Q: The target is a bacterial HicB family protein: MKMKTNDAFDGFTIELFKDTDGDWLARFEELPNVSAFGNSPEKALQELQQAWTLMKESYISHNQSIPLAPSRKEYSGQFNVRVDKRVHRALVLEALRAKISLNALVSQKLTLSVNNEKSSYSS

The starting design is a 91-residue minibinder: SKIYKFIENKKDGKLEYLIELPDEKTGKILAYAAVKKKGKKLTLIVMDKKGKKLLVVESKSGLLAWAFDPVKKVFILKAEGETSSVDLKGQ

Folding the sequences together gives this model.
């Protein structure tokens, strides 16, 4: 069942799993330590909202910031990765042949990879 | 270890979910929580790393809700309209 997130879940992605007995687990994908069981997807979601409310109350009572869902964070576009040395060499050589920087080549490949996953459906 | 014995033990029913409860800063596992199901009865058990039960709660309604705060090291559980918690700072 596709769940439409309302403000009660603060932008977290909700996963719903049906077990073999026909009961439901609901949890946050990004924060799976917030979870619930219910005997229908609607009840599992209601219980998940209760779990999230309890967690937010715990943060507030301990004078902590409530975690921000990754979808709502700001991202600089800068990050570091480690890759296999052979991959690194291949990327350097490809960039040289294409007469572009390594950064430009990697950026192009990552953009294509992200867009290809979004367009993997035939339509 | 005692966690693997708990996992294989069918006394409280089938293991539905195993939850690792990490320290946010170190990534070390402070405790485990497990949900076992027998018919419509759910049993949530929080265990330390040695398998000692820190919290045991049953739900006959088939409804459970839980949350873990890895910074404050608090596990919070709602079952049967009641809220329970366990502080894992000493784990």

Where do they meet?

A: Binder strand 5 pairs with the target's backbone at N33, S35 and F37. On one side lies a target helix running through E47, M55 and H62; on the other are the target's acidic D19, D21 and D23. All structures and binding effects here are predicted, not measured.

Q: Call the best design at each point the baseline. Binder Y17 touches target L25 and R27, A67 touches target V34 and M55, and D69 meets target Y59. How does the Y17E, A67L, D69P mutant compare in predicted affinity?

A: It falls short of the baseline and has no reliable pose. With three replacements together, the cause is unclear.

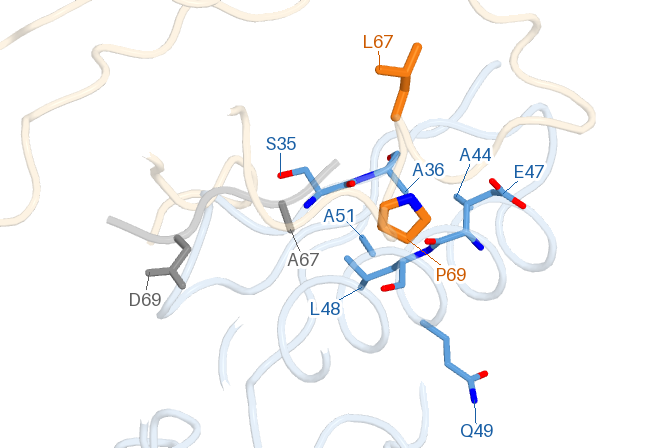
A67L and D69P overlaid on the baseline pose near target S35, E47 and A51, with old side chains gray, new ones orange and target residues blue. Only one of the repeated predictions is pictured each time, with dashes for its possible hydrogen bonds; the text goes by what most predictions agree on, which may be fewer bonds.

Q: Binder K37, on strand 2, forms salt bridges with target D19, D21 and D23. Does K37G lose predicted affinity?

A: Yes, and the complex becomes uncertain. Glycine probably leaves that acidic cluster without its positive partner.

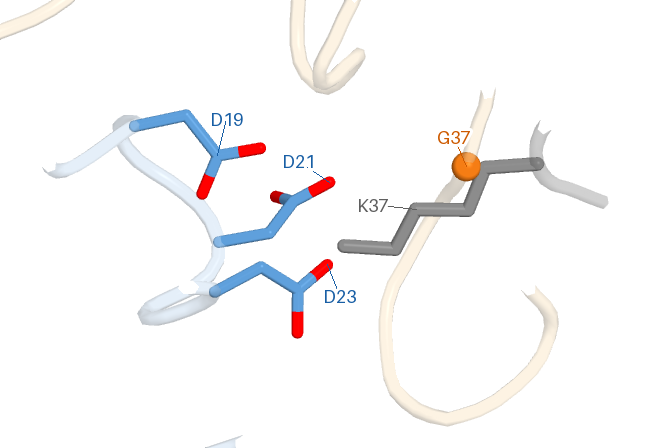
K37G beside target D19, D21 and D23.

Q: On binder strand 6, K78 pairs with target E47 and rests against Q50. Is K78G predicted to bind tighter or looser?

A: Looser, with no dependable placement. Glycine removes the side chain's reach to the helix and may also make the strand too flexible.

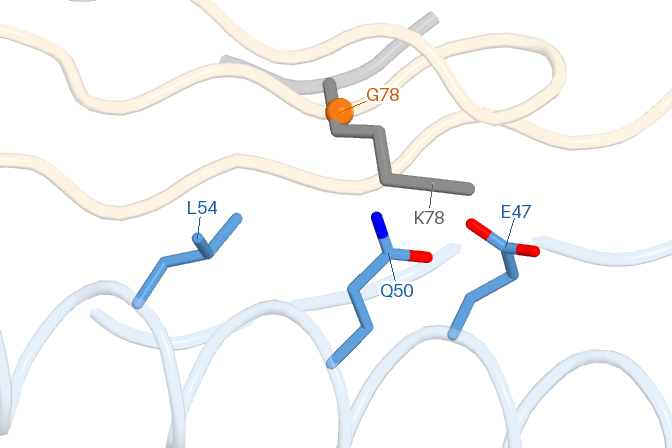
K78G near target E47, Q50 and L54.

Q: Binder A65 sits against target A36 and E47. Replacing it along with Y17 and A67 gives Y17R, A65T, A67S: predicted gain, loss, or wash?

A: Loss, and no clear binding mode emerges. Polar groups may suit the two alanine sites poorly, but the arginine could also be responsible.

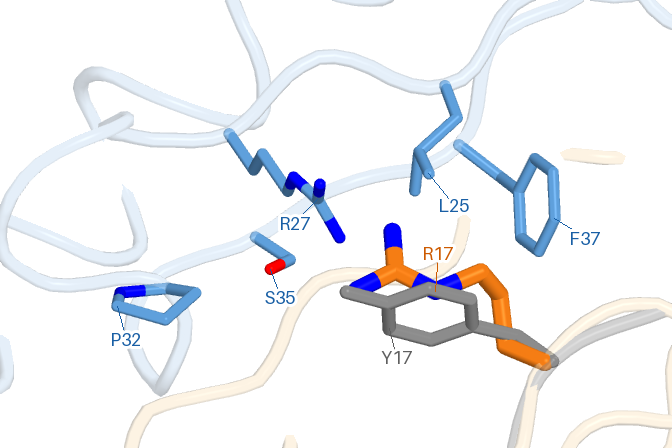
Y17R overlaid on the baseline pose near target L25, R27 and P32.

Q: How does D69P alone, at the contact with target Y59, fare in the predictions?

A: It fares worse, without a settled pose. Proline lacks a backbone NH and probably distorts the end of the pairing strand.

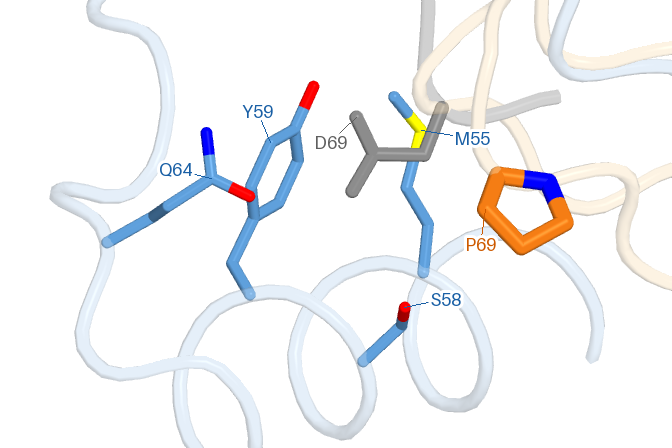
D69P overlaid on the baseline pose near target M55, S58 and Y59.

Q: Binder L64 makes a backbone hydrogen bond with target F37. How does L64H compare in predicted affinity?

A: It matches the baseline closely and is not kept. Histidine preserves that bond and adds one to target E47, while binder L63 and A65 lose touch with E47. These and other shifts may cancel out.

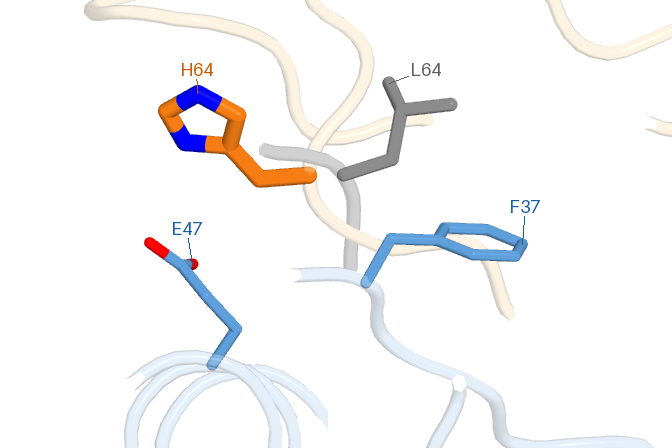
L64H with target F37 and E47.

Q: Binder L64, A65 and A67 line the pairing strand, meeting target F37, E47 and M55 respectively. Does L64F, A65E, A67W lose predicted affinity?

A: Yes, and its placement is unreliable. Glutamate could repel target E47 and the rings could crowd the interface, though these effects cannot be separated.

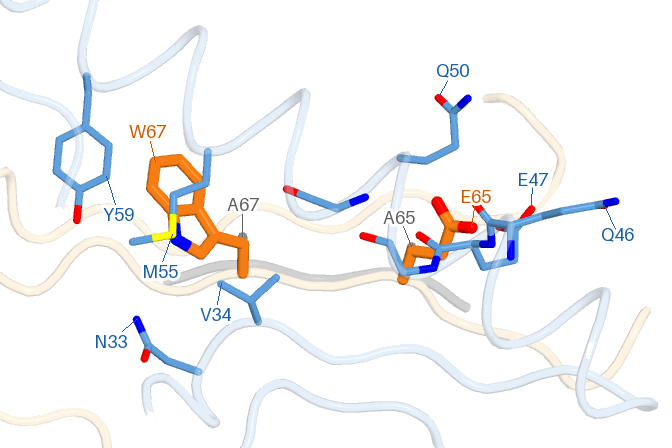
A65E and A67W overlaid on the baseline pose near target V34, E47 and M55.

Q: Is A67S alone, facing target V34 and M55, expected to bind tighter or looser?

A: Looser, with no convincing complex. Serine is barely larger than alanine, so the likely cost is burying a hydroxyl against nonpolar side chains.

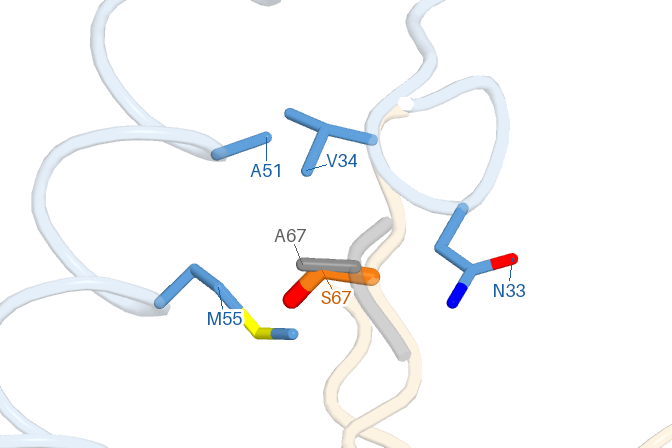
A67S near target V34, A51 and M55.

Q: And L64F alone, at the backbone bond to target F37: predicted gain, loss, or wash?

A: Loss, with no trustworthy pose to explain it. Since histidine is tolerated, the trouble may be a larger ring that cannot hydrogen-bond to target E47.

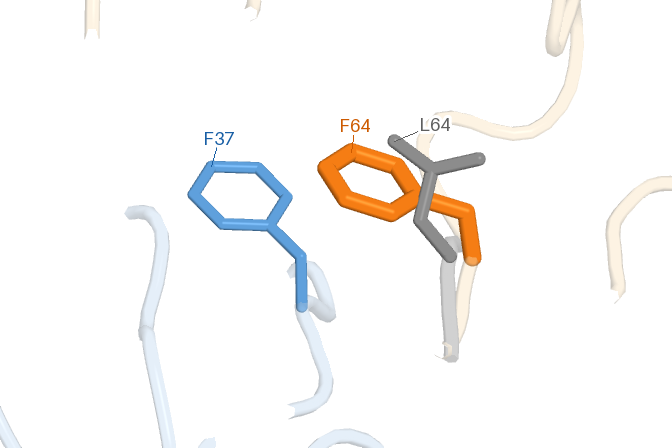
L64F beside target F37.

Q: Binder F68 holds target N33 through backbone hydrogen bonds. How is F68Y predicted to fare?

A: About equally, so F68 stays. The bonds persist, and binder D69 picks up a contact with target M55. An extra hydroxyl probably matters little where the backbone makes the contact.

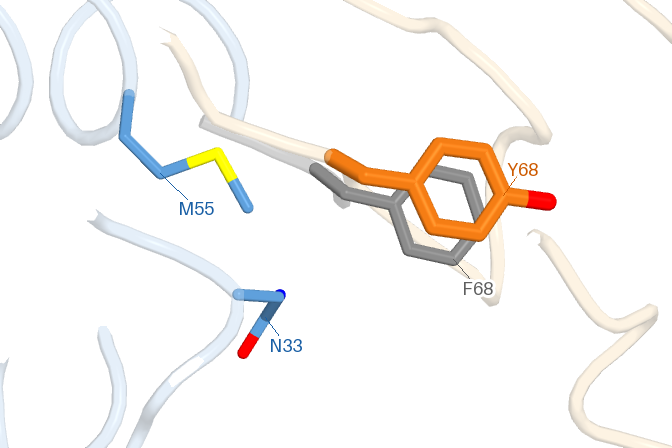
F68Y with target N33 and M55.

Q: Back at binder K37 and its salt bridges to the three target aspartates, how does K37E compare in predicted affinity?

A: It falls short of the baseline and finds no definite pose. Glutamate presumably repels the cluster. Together with K37G, this suggests a need for positive charge here.

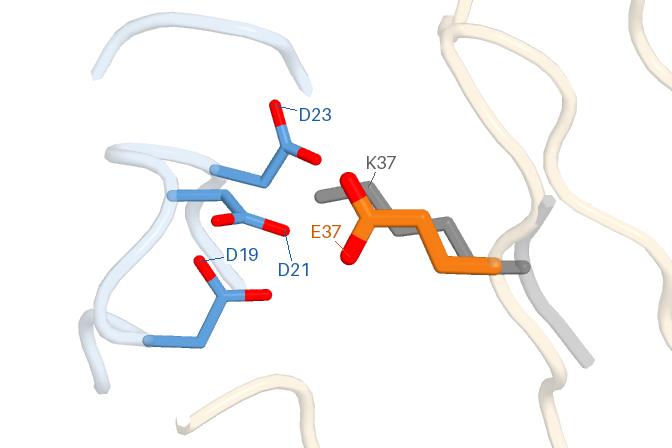
K37E facing target D19, D21 and D23.

Q: K72, in a binder loop, lies against target H62 and Q64. Does K72N lose predicted affinity?

A: No, it gains a great deal and becomes the baseline. Asparagine keeps only the H62 contact. Elsewhere, binder D69 gains a hydrogen bond to target S58 and binder K14 a salt bridge to target D21, while the bridge from binder K78 to target E47 is among the contacts lost. A short, neutral side chain may sit better at this end of the helix, but the contacts do not fully explain so large a gain.

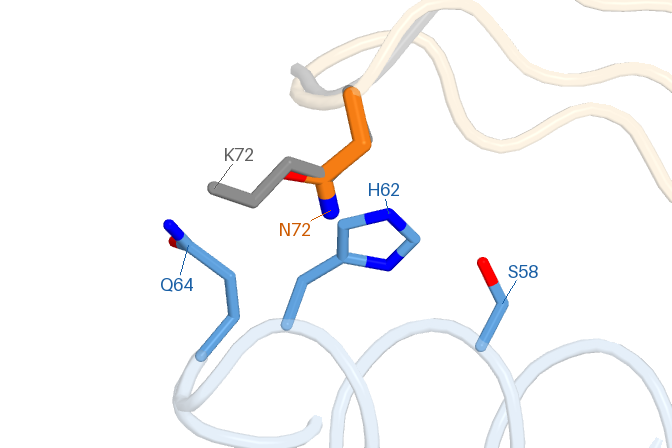
K72N near target S58, H62 and Q64.

Q: Binder A65 now nestles against target E47, Q50 and A51. Is A65R modelled as tighter or looser?

A: Much looser, with no secure placement. Arginine is probably too bulky for this spot against the helix, despite the nearby acid.

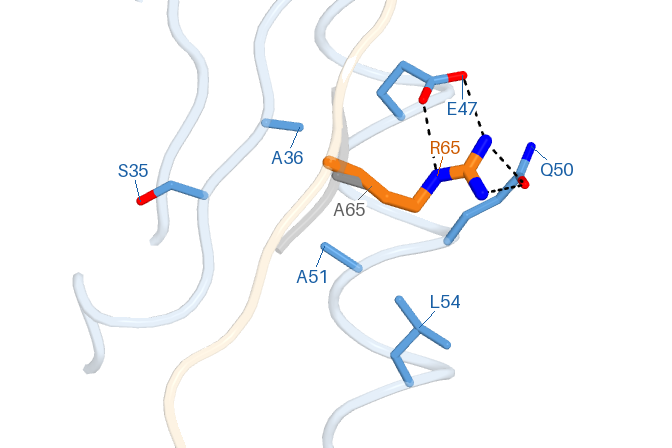
A65R near target E47, Q50 and A51.

Q: Binder K14 bonds to target T20 and D21, L63 touches target G38, K43 and E47, and I76 touches target L54. K14E, L63K, I76V: predicted gain, loss, or wash?

A: Loss. E14 has no lasting contact, K63 keeps target K43 and E47 but loses G38, and V76 still reaches L54. Reversing a charge beside the acidic cluster is a plausible cause, though it is not isolated.

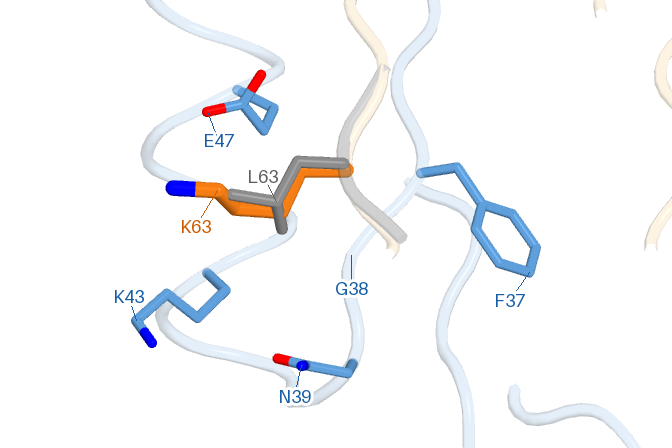
L63K near target G38, K43 and E47.

Q: Binder Y17 touches target L25 and hydrogen-bonds to R27; binder I76 meets target L54, which L77 only grazes. How is Y17W, I76T, L77S predicted to fare?

A: About equally, and it is not carried forward. W17 trades the hydrogen bond for packing against target L25 and F37, while T76 and S77 meet L54 much as before. These positions may be tolerant, or their effects may offset.

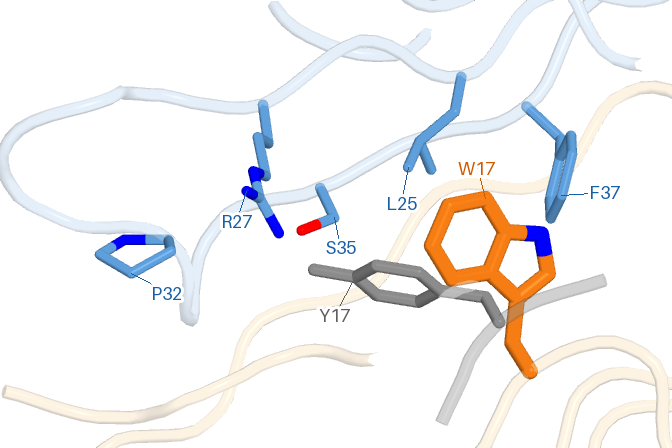
Y17W near target L25, R27 and F37.

Q: Binder K37 bridges all three aspartates, D69 meets target S58 and Y59, and N72 touches target H62. How does K37R, D69T, N72A compare in predicted affinity?

A: It falls far short of the baseline. R37 bridges target D21 and D23 but misses D19. T69 keeps its partners and adds target M55, and A72 still touches H62. Binder K14 loses its salt bridge and Y17 its hydrogen bond. A weaker polar network may be the cause, but no single replacement can be blamed.

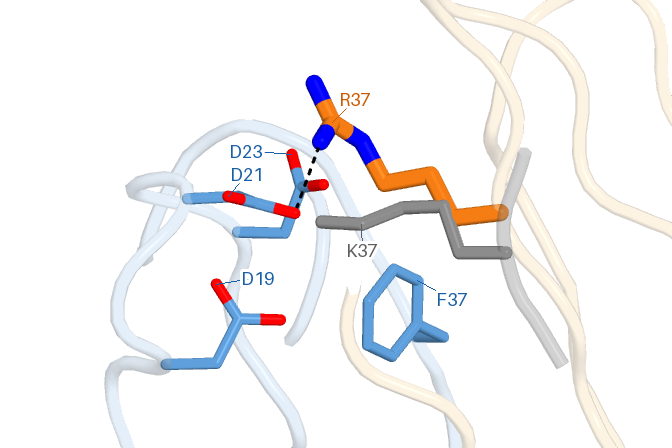
K37R near target D19, D21 and D23.

Q: I19, on binder strand 1, makes no consistent target contact. Is I19M predicted to be tighter or looser?

A: Tighter, and it joins K72N in the baseline. Methionine reaches target N33, probably because it is longer and more flexible. The gain comes despite binder K14 losing its bridge to target D21.

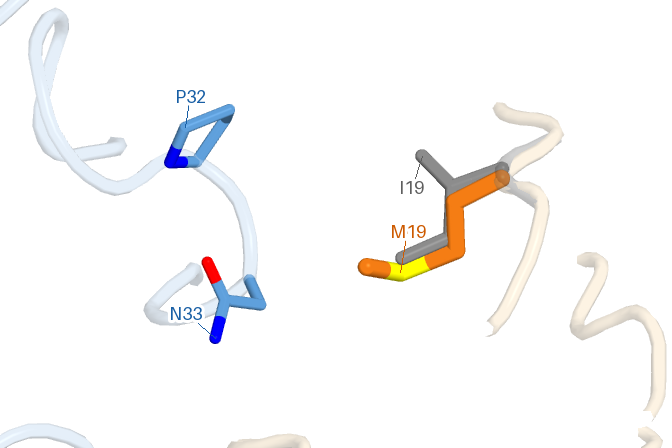
I19M beside target P32 and N33.

Q: Binder E16 rests on target F37, close to the like charges of D19 and D21. Binder G62 skims target F37, G38 and N39, and L77 grazes target L54. E16I, G62T, L77A: predicted gain, loss, or wash?

A: Gain, and all three are kept. I16 touches F37 without a negative charge, T62 packs against F37 and N39, and A77 remains marginal. Reduced repulsion and added packing may both help, though their shares are unknown.

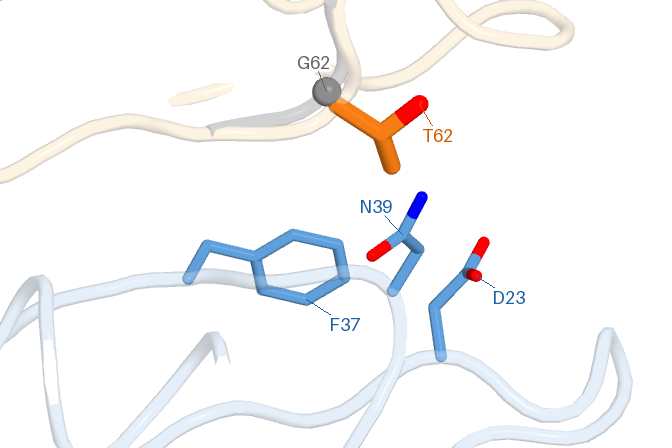
G62T near target F37 and N39.

Q: Binder Y17 now bonds to the backbone of target P32 and touches S35. Binder A65 meets target E47 and A51, while K78 only brushes the helix. How is Y17E, A65R, K78F predicted to fare?

A: Far worse. E17 forms a salt bridge with target R27, and R65 bonds to target E47 and Q50, but F78 finds no regular partner. Binder M19, D69 and I76 lose their packing against target N33, S58 and L54. Arginine may wedge the surfaces apart, consistent with A65R alone, though the other replacements could contribute.

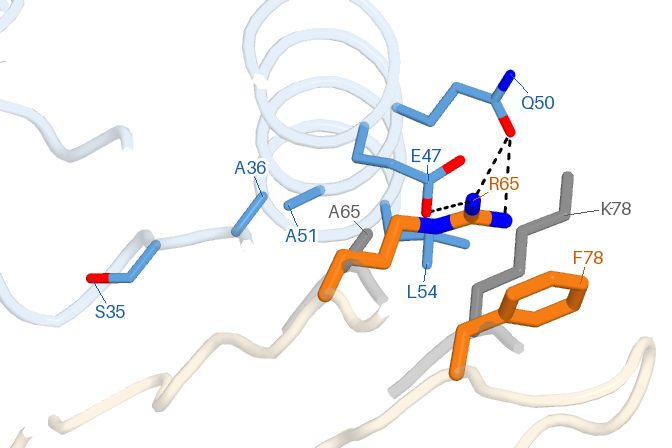
A65R and K78F near target E47, Q50 and L54.

Q: Which design comes out best overall?

A: The one carrying E16I, I19M, G62T, K72N and L77A, which is predicted to bind far better than the start and has a confidently modelled interface: SKIYKFIENKKDGKLIYLMELPDEKTGKILAYAAVKKKGKKLTLIVMDKKGKKLLVVESKSTLLAWAFDPVNKVFIAKAEGETSSVDLKGQ

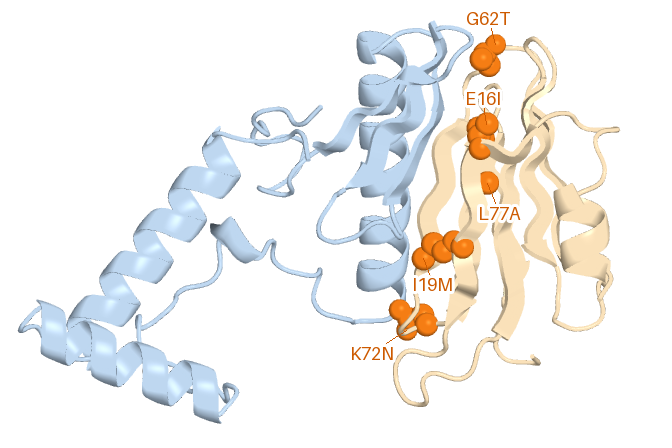
The final complex, with the target pale blue, the binder pale orange and side chains that differ from the start as orange spheres.

Q: What does this target want from a binder?

A: The predictions favor a strand whose backbone at binder positions 64, 66 and 68 pairs with target F37, S35 and N33, with small, nonpolar alanines at 65 and 67 facing the helix. They favor lysine at binder 37 for the acidic cluster, asparagine at 72 beside target H62, and methionine at 19 to reach target N33. Uncharged packing around target F37 from binder I16 and T62 also looks useful, though that evidence comes from a combined mutant.

On the binder, the predictions argue against removing or reversing the charge at 37, and against phenylalanine at 64, a bulky arginine at 65, a polar serine at 67, proline at 69 and glycine at 78.